# Substitutions in a minibinder against a GmrSD domain protein

Target, a bacterial GmrSD restriction endonuclease domain-containing protein: PLTKSMITWWAYNFKEQGLMSLETTIEIEHIYAKNRFDKEHSLSSREKVESLGNKAILEKRINIRASDYRFEDKKKYYNGYDTKRGHKDGTKVNELISIAAKQNDFNESDILARYNQIINSLVDFLRDNELLR

Starting binder, 77 residues: MDLSKFGLSEKQEKMVKKGLKILEERGKGKKLKPFVVMLVQMIKNNDIKDFEEALKKAKNPKFKEILEFYINFFKGN

Here is the predicted structure of the unmutated complex.
């Protein structure tokens, strides 16, 4: 129930994130795809697939294009690419662009690290602003 | 910040404005945008029972603190 609010906060907490258009439909992206887990069993449990550390907001159009591919293949859709008919724009979610730029895969250690980053950062924000009891 | 962009009801807008006022009074005035969008998503997609049920199952102490924030916010605290 908290998933969308927390990953939205995290996306906008990332540097220079612009407010996305109201007309843009946003979906929950599984960075490590559900289908990848079903085929490869390369995470310690299904629970990791559904972790906040594996979820991001993403434009619906791009979420559909990125499909259930491995991260190496999803990077093309996050970054944008050329086709015979023209250019397909990438995401405006700056964090996903950053992840795609710095690494070739996204695995369990990334999921665990990102989960902790989201949780710690949000708790720190709430504490620093005296919003916790 | 212009809340008209989020398609909120009057009640929802009032809740977000309350959260912003609290942040401005207590906080350092940073990260208003991420906080507003978080509140909007929380308010539009959930009710208090969702967070109360999650709190019963939560094991991570920091995650529990976040859930307690959400619950208190819905209660008007």
């Amino acid at each position: 129930p908290l998933t969308k609010s927390m990953i939205t906060w995290w996306a906008y907490n990332f540097k220079e994130q612009g407010l996305m258009s109201l007309e843009t439909t946003i979906e929950i992206e599984h960075i490590y795809a559900k289908n990848r887990f079903d085929k490869e069993h390369s995470l310690s449990s299904r629970e990791k697939v559904e972790s906040l550390g594996n979820k991001a907001i993403l434009e619906k159009r791009i979420n559909i294009r990125a499909s259930d591919y491995r991260f190496e293949d999803k990077k093309k859709y996050y970054n944008g690419y050329d086709t015979k008919r023209g250019h397909k724009d990438g995401t405006k979610v700056n964090e996903l662009i950053s992840i795609a730029a710095k690494q070739n895969d996204f695995n369990e250690s990334d999921i665990l690290a990102r989960y902790n980053q989201i949780i710690n950062s949000l708790v720190d924000f709430l504490r620093d602003n005296e919003l916790l009891r | 910040m212009d809340l008209s962009k989020f398609g909120l009801s009057e009640k929802q807008e009032k809740m977000v404005k309350k959260g912003l006022k609290i942040l401005e009074e207590r906080g350092k005035g940073k990260k208003l945008k991420p906080f507003v969008v978080m509140l909007v998503q929380m308010i539009k997609n959930n009710d208090i029972k969702d967070f109360e049920e999650a709190l019963k199952k939560a094991k991570n102490p920091k995650f529990k603190e976040i859930l307690e924030f959400y619950i208190n916010f819905f209660k008007g605290n």

The site combines the target's N-terminal stretch (P1 to L22) with its C-terminal helix and tail (Y115 to R133). Binder helix 2 lies along target S5, T8, W9 and Y12, helix 4 meets target M6, I119, L122 and V123, and helix 1 sits by target F125 and N129. All structures and binding effects here are computed, not measured.

## G19Q + Q41T

Owing to G19Q + Q41T, the complex is predicted to strengthen. Binder G19 in helix 1 has no stable contact, whereas Q19 grazes target L131, which binder I22 now also meets. In helix 2, T41 keeps the glutamine's contacts with target K4 and S5 but loses T8 in this model. Replacing glycine may steady helix 1, though neither substitution is tested alone. Both are carried forward.

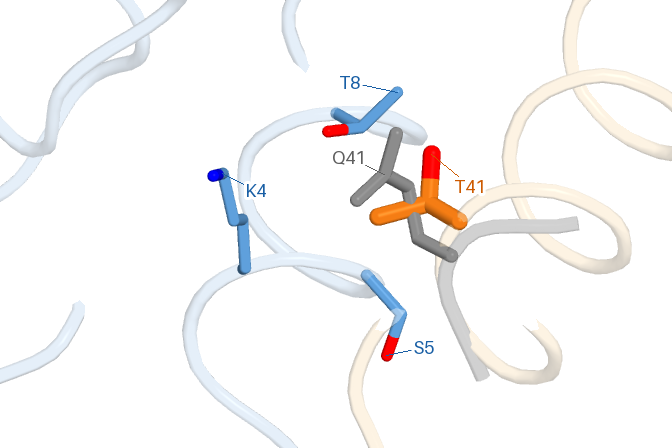
Q41T beside target K4, S5 and T8, with the old side chain in gray, the new one in orange and target residues in blue. Throughout, dashed lines are the polar contacts of just the one model drawn; the text goes by what most predictions agree on, which may be fewer bonds.

## V37M

In this binder, V37M boosts predicted binding. Valine in helix 2 rests against target T8 and Y12. Methionine keeps Y12 and trades T8 for L19, which binder F6 no longer touches. The longer, flexible side chain probably fits this hydrophobic patch better than a short, branched one. M37 is kept.

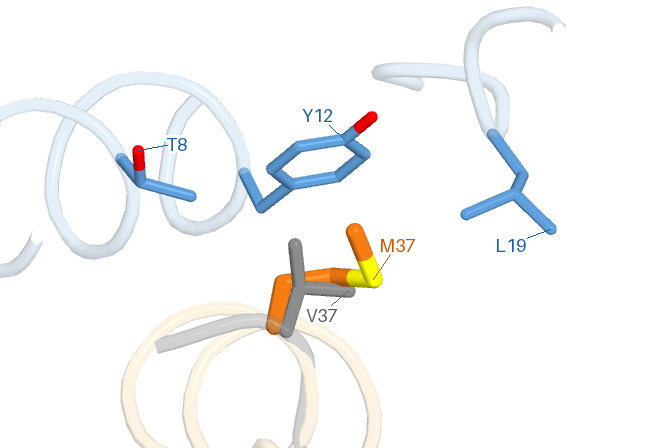
V37M with target T8, Y12 and L19.

## N60D

The N60D variant is predicted to bind about as well as the best design so far. Binder N60, in a loop, hydrogen-bonds to target Y115. Aspartate preserves that bond and also rests against the tyrosine. Either side chain can accept a hydrogen bond, which may explain the tie. N60 stays.

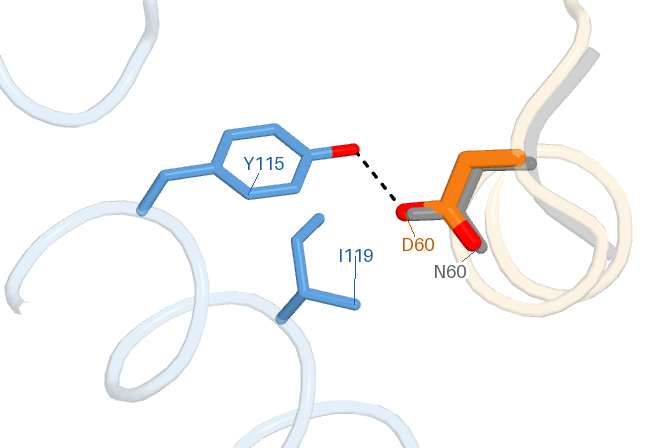
N60D with target Y115 and I119.

## I22Y + E65I

If I22Y + E65I is engineered into this binder, the target is expected to find it an unchanged partner. Binder I22 sits against target L131, which tyrosine only brushes. In helix 4, I65 gives up the salt bridge to target R127, keeps L132 and adds V123. The new hydrophobic contact may offset the losses. Neither substitution is kept.

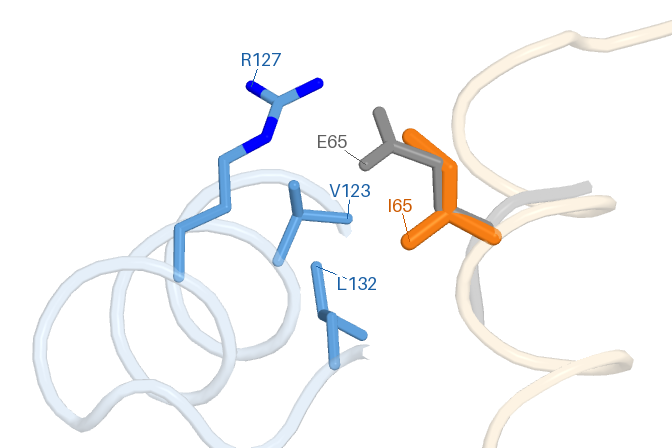
E65I with target V123, R127 and L132.

## M42A + N46Y

Following M42A + N46Y, the binder is predicted to bind more strongly. Position 42 in helix 2 only skims target S5, as methionine or alanine. In the next loop, N46 hydrogen-bonds to the backbone of target P1. Y46 retains that bond, adds one to the K4 backbone and lies against P1, L2 and K4. Nearby, binder M38 gains a backbone hydrogen bond to target S5.

The ring may cover the target's N-terminus better, and alanine may relieve crowding, but their shares are unresolved. This candidate becomes the best design so far.

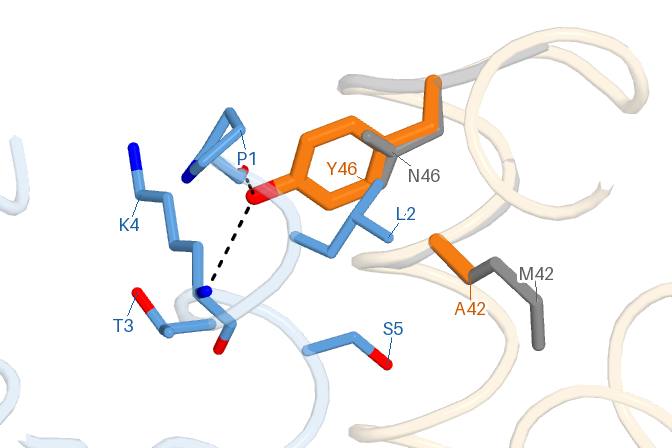
M42A + N46Y with target P1, L2, T3, K4 and S5.

## F35Y + Y46R

Relative to the best design so far, F35Y + Y46R is predicted to bind worse. In helix 2, Y35 touches target F125 and L131 just as phenylalanine does. R46 keeps only a contact with target P1, losing L2, K4 and the backbone hydrogen bonds. A positive charge near target K4 could be unfavorable, as could a hydroxyl among the hydrophobic neighbors of position 35. The pair is discarded.

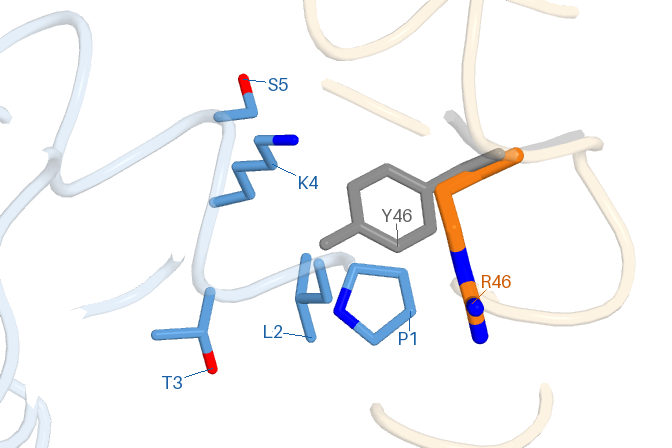
Y46R with target P1, L2, T3, K4 and S5.

## L23A

Owing to L23A, the modelled complex neither strengthens nor weakens. Leucine in helix 1 touches target F125 and N129, while alanine reaches only N129. Neighbors adjust, with binder Q19 settling against target L131 and binder K28 forming a backbone hydrogen bond to target D128. These shifts may compensate for the lost bulk. L23 stays.

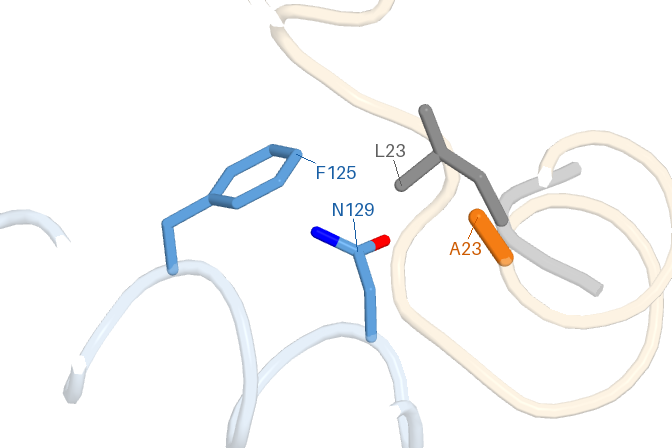
L23A with target F125 and N129.

## K28R + N72S

In this binder, K28R + N72S does not alter predicted binding. The loop residue K28 hydrogen-bonds through its backbone to target N129, and N72 in helix 4 grazes target R133. Neither replacement holds a lasting contact, although binder R26 gains a salt bridge to target E130. The lost contacts appear minor or compensated, and the pair is not adopted.

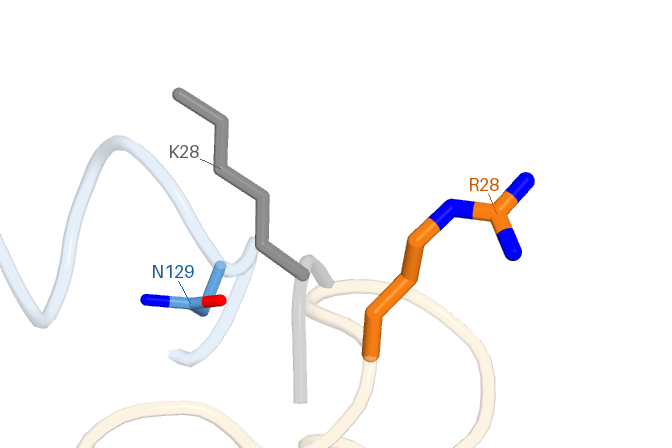
K28R with target N129.

## R26E

The R26E variant is likely to bind about as well as the best design so far. Binder R26 in helix 1 lies against target E130, close to the like charge of target R133. Glutamate keeps the E130 contact but exchanges a positive neighbor of like charge for a negative one. With both charges nearby, this spot may favor neither. R26 stays.

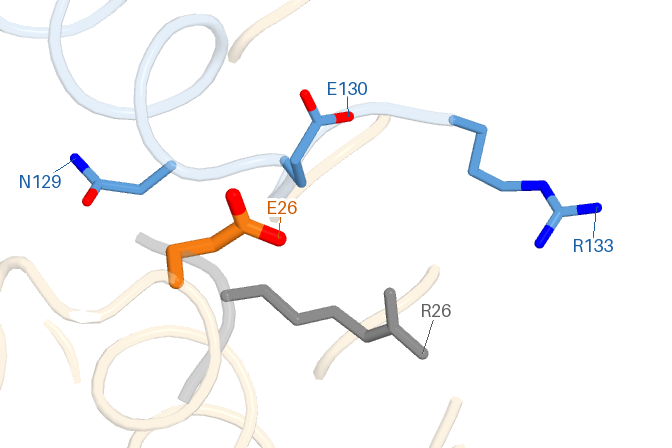
R26E with target N129, E130 and R133.

## I66L + F69S

With I66L + F69S engineered into helix 4, the target is predicted to find the binder an unchanged partner. L66 meets the same target residues as isoleucine: M6, I119, L122 and V123. S69 loses the ring's contacts with target L126 and L131 and touches L132 instead. Binder Q19 now hydrogen-bonds to the target L132 backbone and binder L23 reaches target L131, perhaps making up for the missing phenylalanine. Neither substitution is retained.

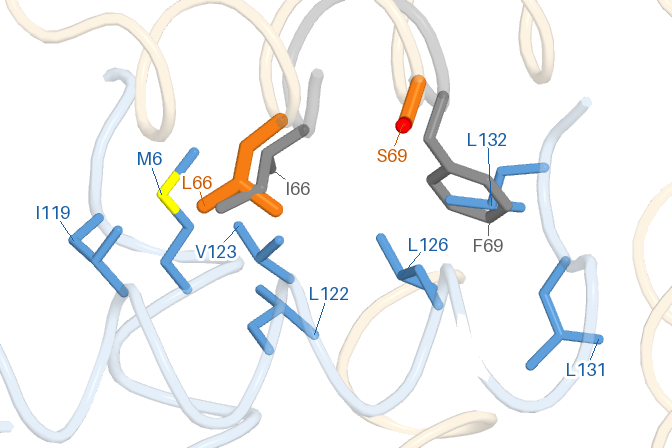
I66L + F69S with target M6, I119, L122, V123, L126, L131 and L132.

## D50M

Following D50M, predicted binding is as strong as before. Position 50 in helix 3 touches target L2 with either side chain. Methionine might seem the better match for leucine, but it finds no additional partner, and binder Y46 loses its packing against target K4. D50 stays.

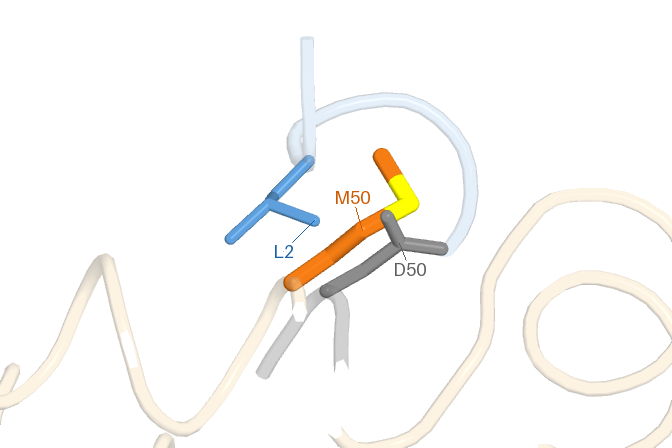
D50M with target L2.

## K62Q

Relative to the best design so far, K62Q is predicted to bind the same. Both residues extend from helix 4 across target I119 and V123 and hydrogen-bond to N120. A long side chain with a polar tip seems sufficient, with or without charge. K62 stays.

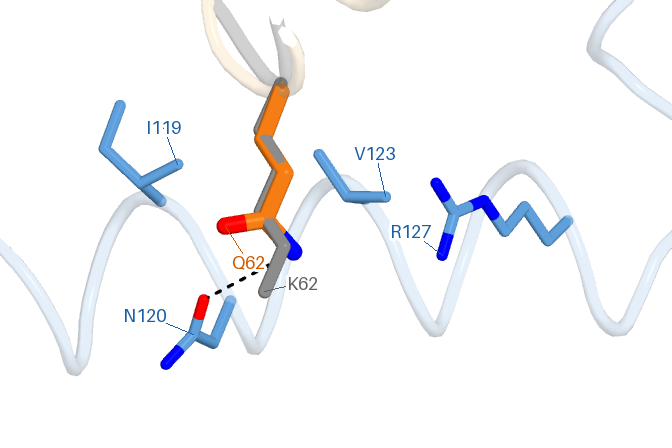
K62Q with target I119, N120, V123 and R127.

## E65D

With E65D, the computed complex stays as stable as before. Although shorter, aspartate still forms the salt bridge to target R127 and touches L132. The flexible arginine can probably accommodate either acid. E65 stays.

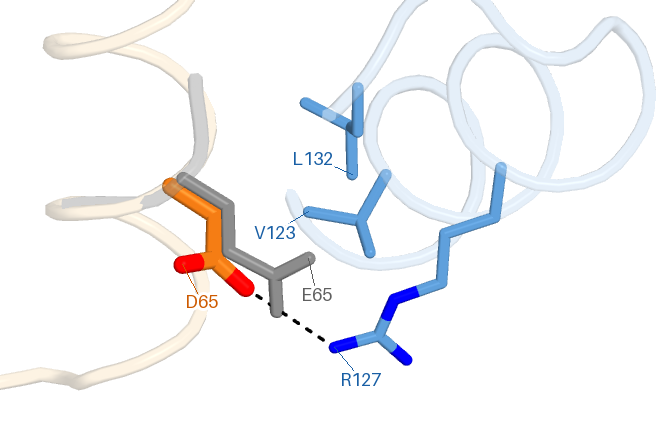
E65D with target V123, R127 and L132.

## F63L + E65L

In this binder, F63L + E65L leaves predicted binding unaltered. L63 in helix 4 preserves the phenylalanine's contacts with target M6 and I119. L65 loses the salt bridge and only lightly touches target V123, R127 and L132, while binder R26 pairs with target E130. Together with the E65I candidate, this suggests that the bridge to R127 is dispensable. The pair is not kept.

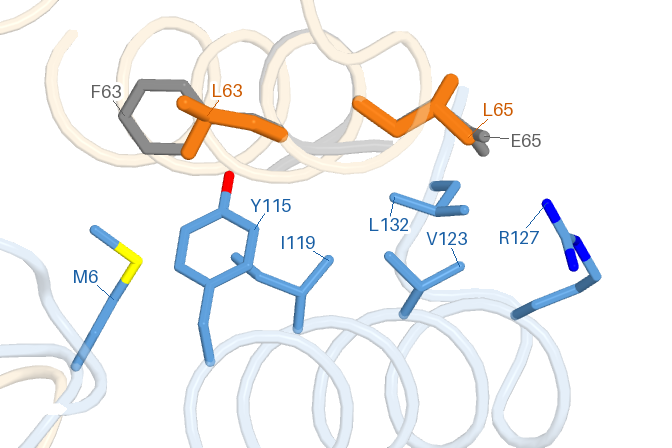
F63L + E65L with target M6, Y115, I119, V123, R127 and L132.

## I22W + F51Q

The I22W + F51Q variant is predicted to bind less avidly than the best design so far. W22 keeps target L131, adds E130 and hydrogen-bonds to the backbone of N129 and E130. Q51 in helix 3 still touches target L2, but binder Y46 loses its hold on L2 and K4. Replacing an aromatic ring with a polar group may unsettle this corner or the binder's own core, although the bulky tryptophan could also be responsible. Both are dropped.

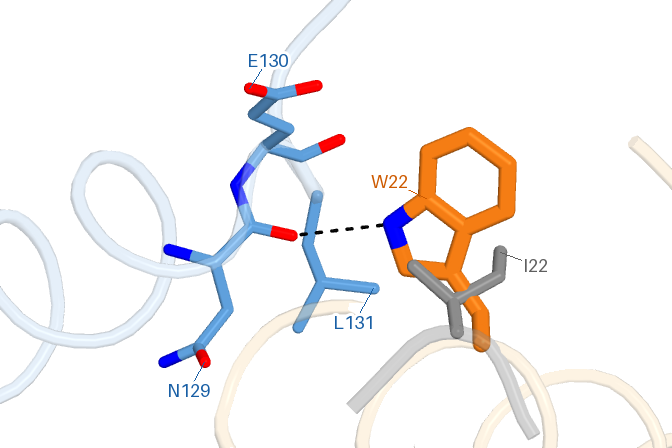
I22W with target N129, E130 and L131.

## L23R

If L23R is engineered into this binder, the target is expected to find it a looser partner. Arginine keeps the leucine's contacts with target F125 and N129 and adds a hydrogen bond to N129. Binder K28 loses its own bond to that residue, but this also happens in candidates that tie, so the contacts do not explain the decline. Since alanine is tolerated, the likely cost is fitting a long, charged side chain beside target F125. L23 stays.

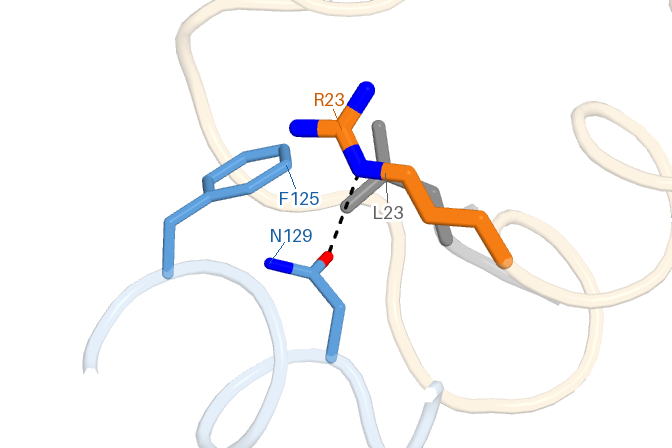
L23R with target F125 and N129.

## F51Y + N60V

Following F51Y + N60V, the binder is expected to bind as strongly as before. Y51 maintains the contact with target L2, and binder Y46 gains a hydrogen bond to the target T3 backbone. V60 cannot hydrogen-bond to target Y115 and only grazes it. Keeping a ring at 51 may be enough, and the Y115 bond appears nonessential. Neither substitution is adopted.

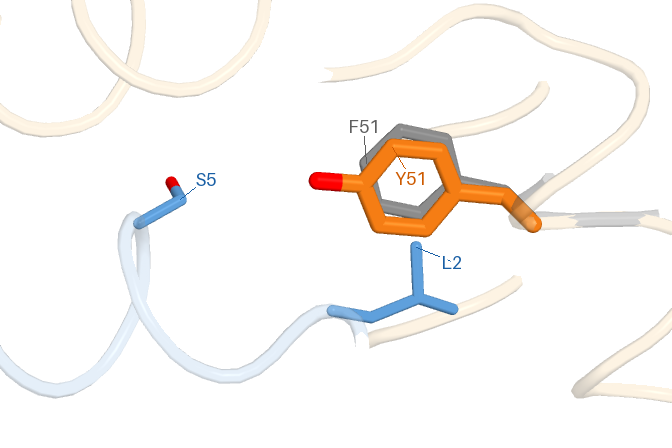
F51Y with target L2 and S5.

## K33Q + F63V

Relative to the best design so far, K33Q + F63V probably binds the same, by prediction. In helix 2, Q33 keeps the lysine's contact with target Y12 and its hydrogen bond to the Q17 backbone, and adds L19. The smaller V63 holds target I119 but loses M6, while binder L67 reaches target L2. Small gains and losses may cancel. The pair is set aside.

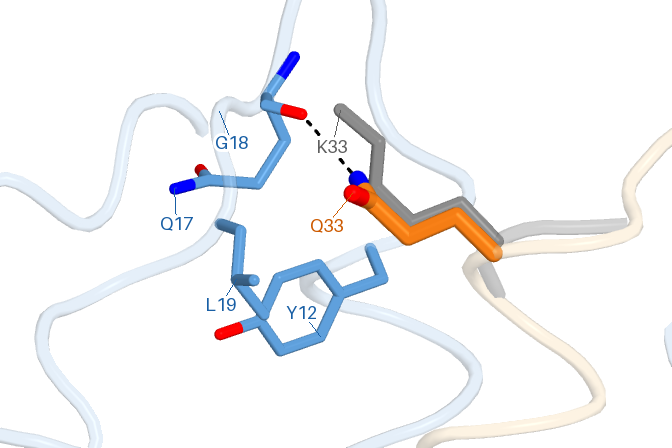
K33Q with target Y12, Q17, G18 and L19.

## Y46N + N60D

With Y46N + N60D, the predicted complex holds together as before. N46 retains only the hydrogen bond to the target P1 backbone, and D60 still bonds to target Y115. Since N60D alone is neutral, the tyrosine's extra contacts seem to matter less than their extent suggests. The earlier gain from M42A + N46Y may therefore owe something to alanine, and losing the ring is unlikely to explain the F35Y + Y46R result by itself. Neither substitution is kept.

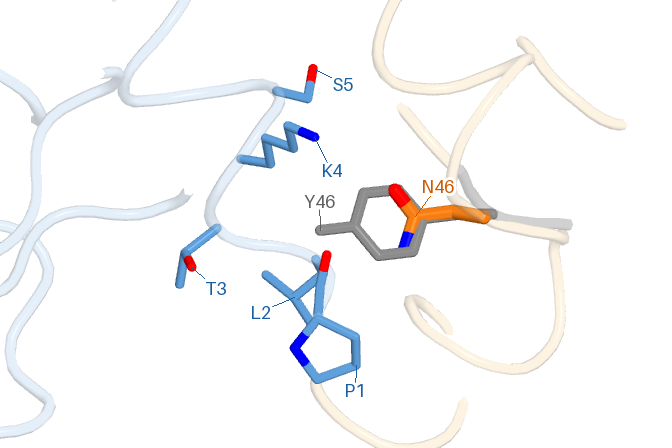
Y46N with target P1, L2, T3, K4 and S5.

## The resulting design

The best design overall carries G19Q + V37M + Q41T + M42A + N46Y. It is predicted to bind far better than the starting binder, and its interface is modelled with confidence.

Final sequence: MDLSKFGLSEKQEKMVKKQLKILEERGKGKKLKPFVMMLVTAIKNYDIKDFEEALKKAKNPKFKEILEFYINFFKGN

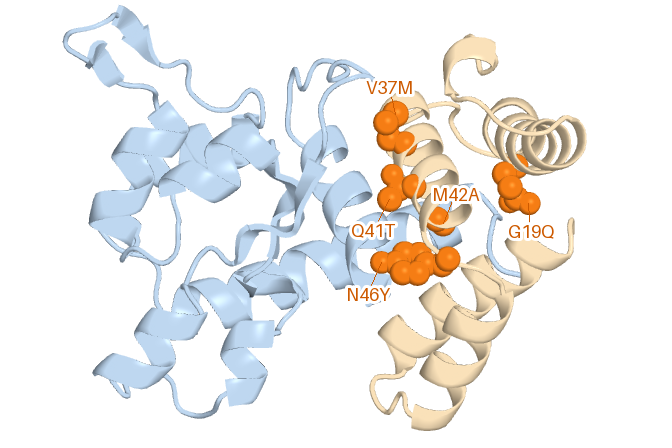
The whole final complex, with the target in pale blue, the binder in pale orange and side chains that differ from the start as orange spheres.

## What this target wants from a binder

The predictions favor a largely hydrophobic interface built on binder helices 2 and 4. P34, F35 and M38 cover target W9, Y12, L122, F125 and L131, while isoleucine or leucine at 66 meets target M6, I119, L122 and V123. The clearest single preference is methionine over valine at 37, reaching target Y12 and L19.

At the target's N-terminus, the predictions favor compact T41 and A42, tyrosine or asparagine at 46 to bond with the backbone, and an aromatic residue at 51 beside target L2. Glutamine at 19 accompanies T41 in a predicted gain. Both T41 and A42 earn their support only as part of a pair.

Binder positions 33 and 62 accept lysine or glutamine, 63 accepts smaller hydrophobic residues, and changing the charge at 26, 50, 60 or 65 brings no predicted benefit. Position 23 is best kept nonpolar, and arginine there should be avoided. The predictions also disfavor F35Y + Y46R and I22W + F51Q, without showing which member of each pair is at fault.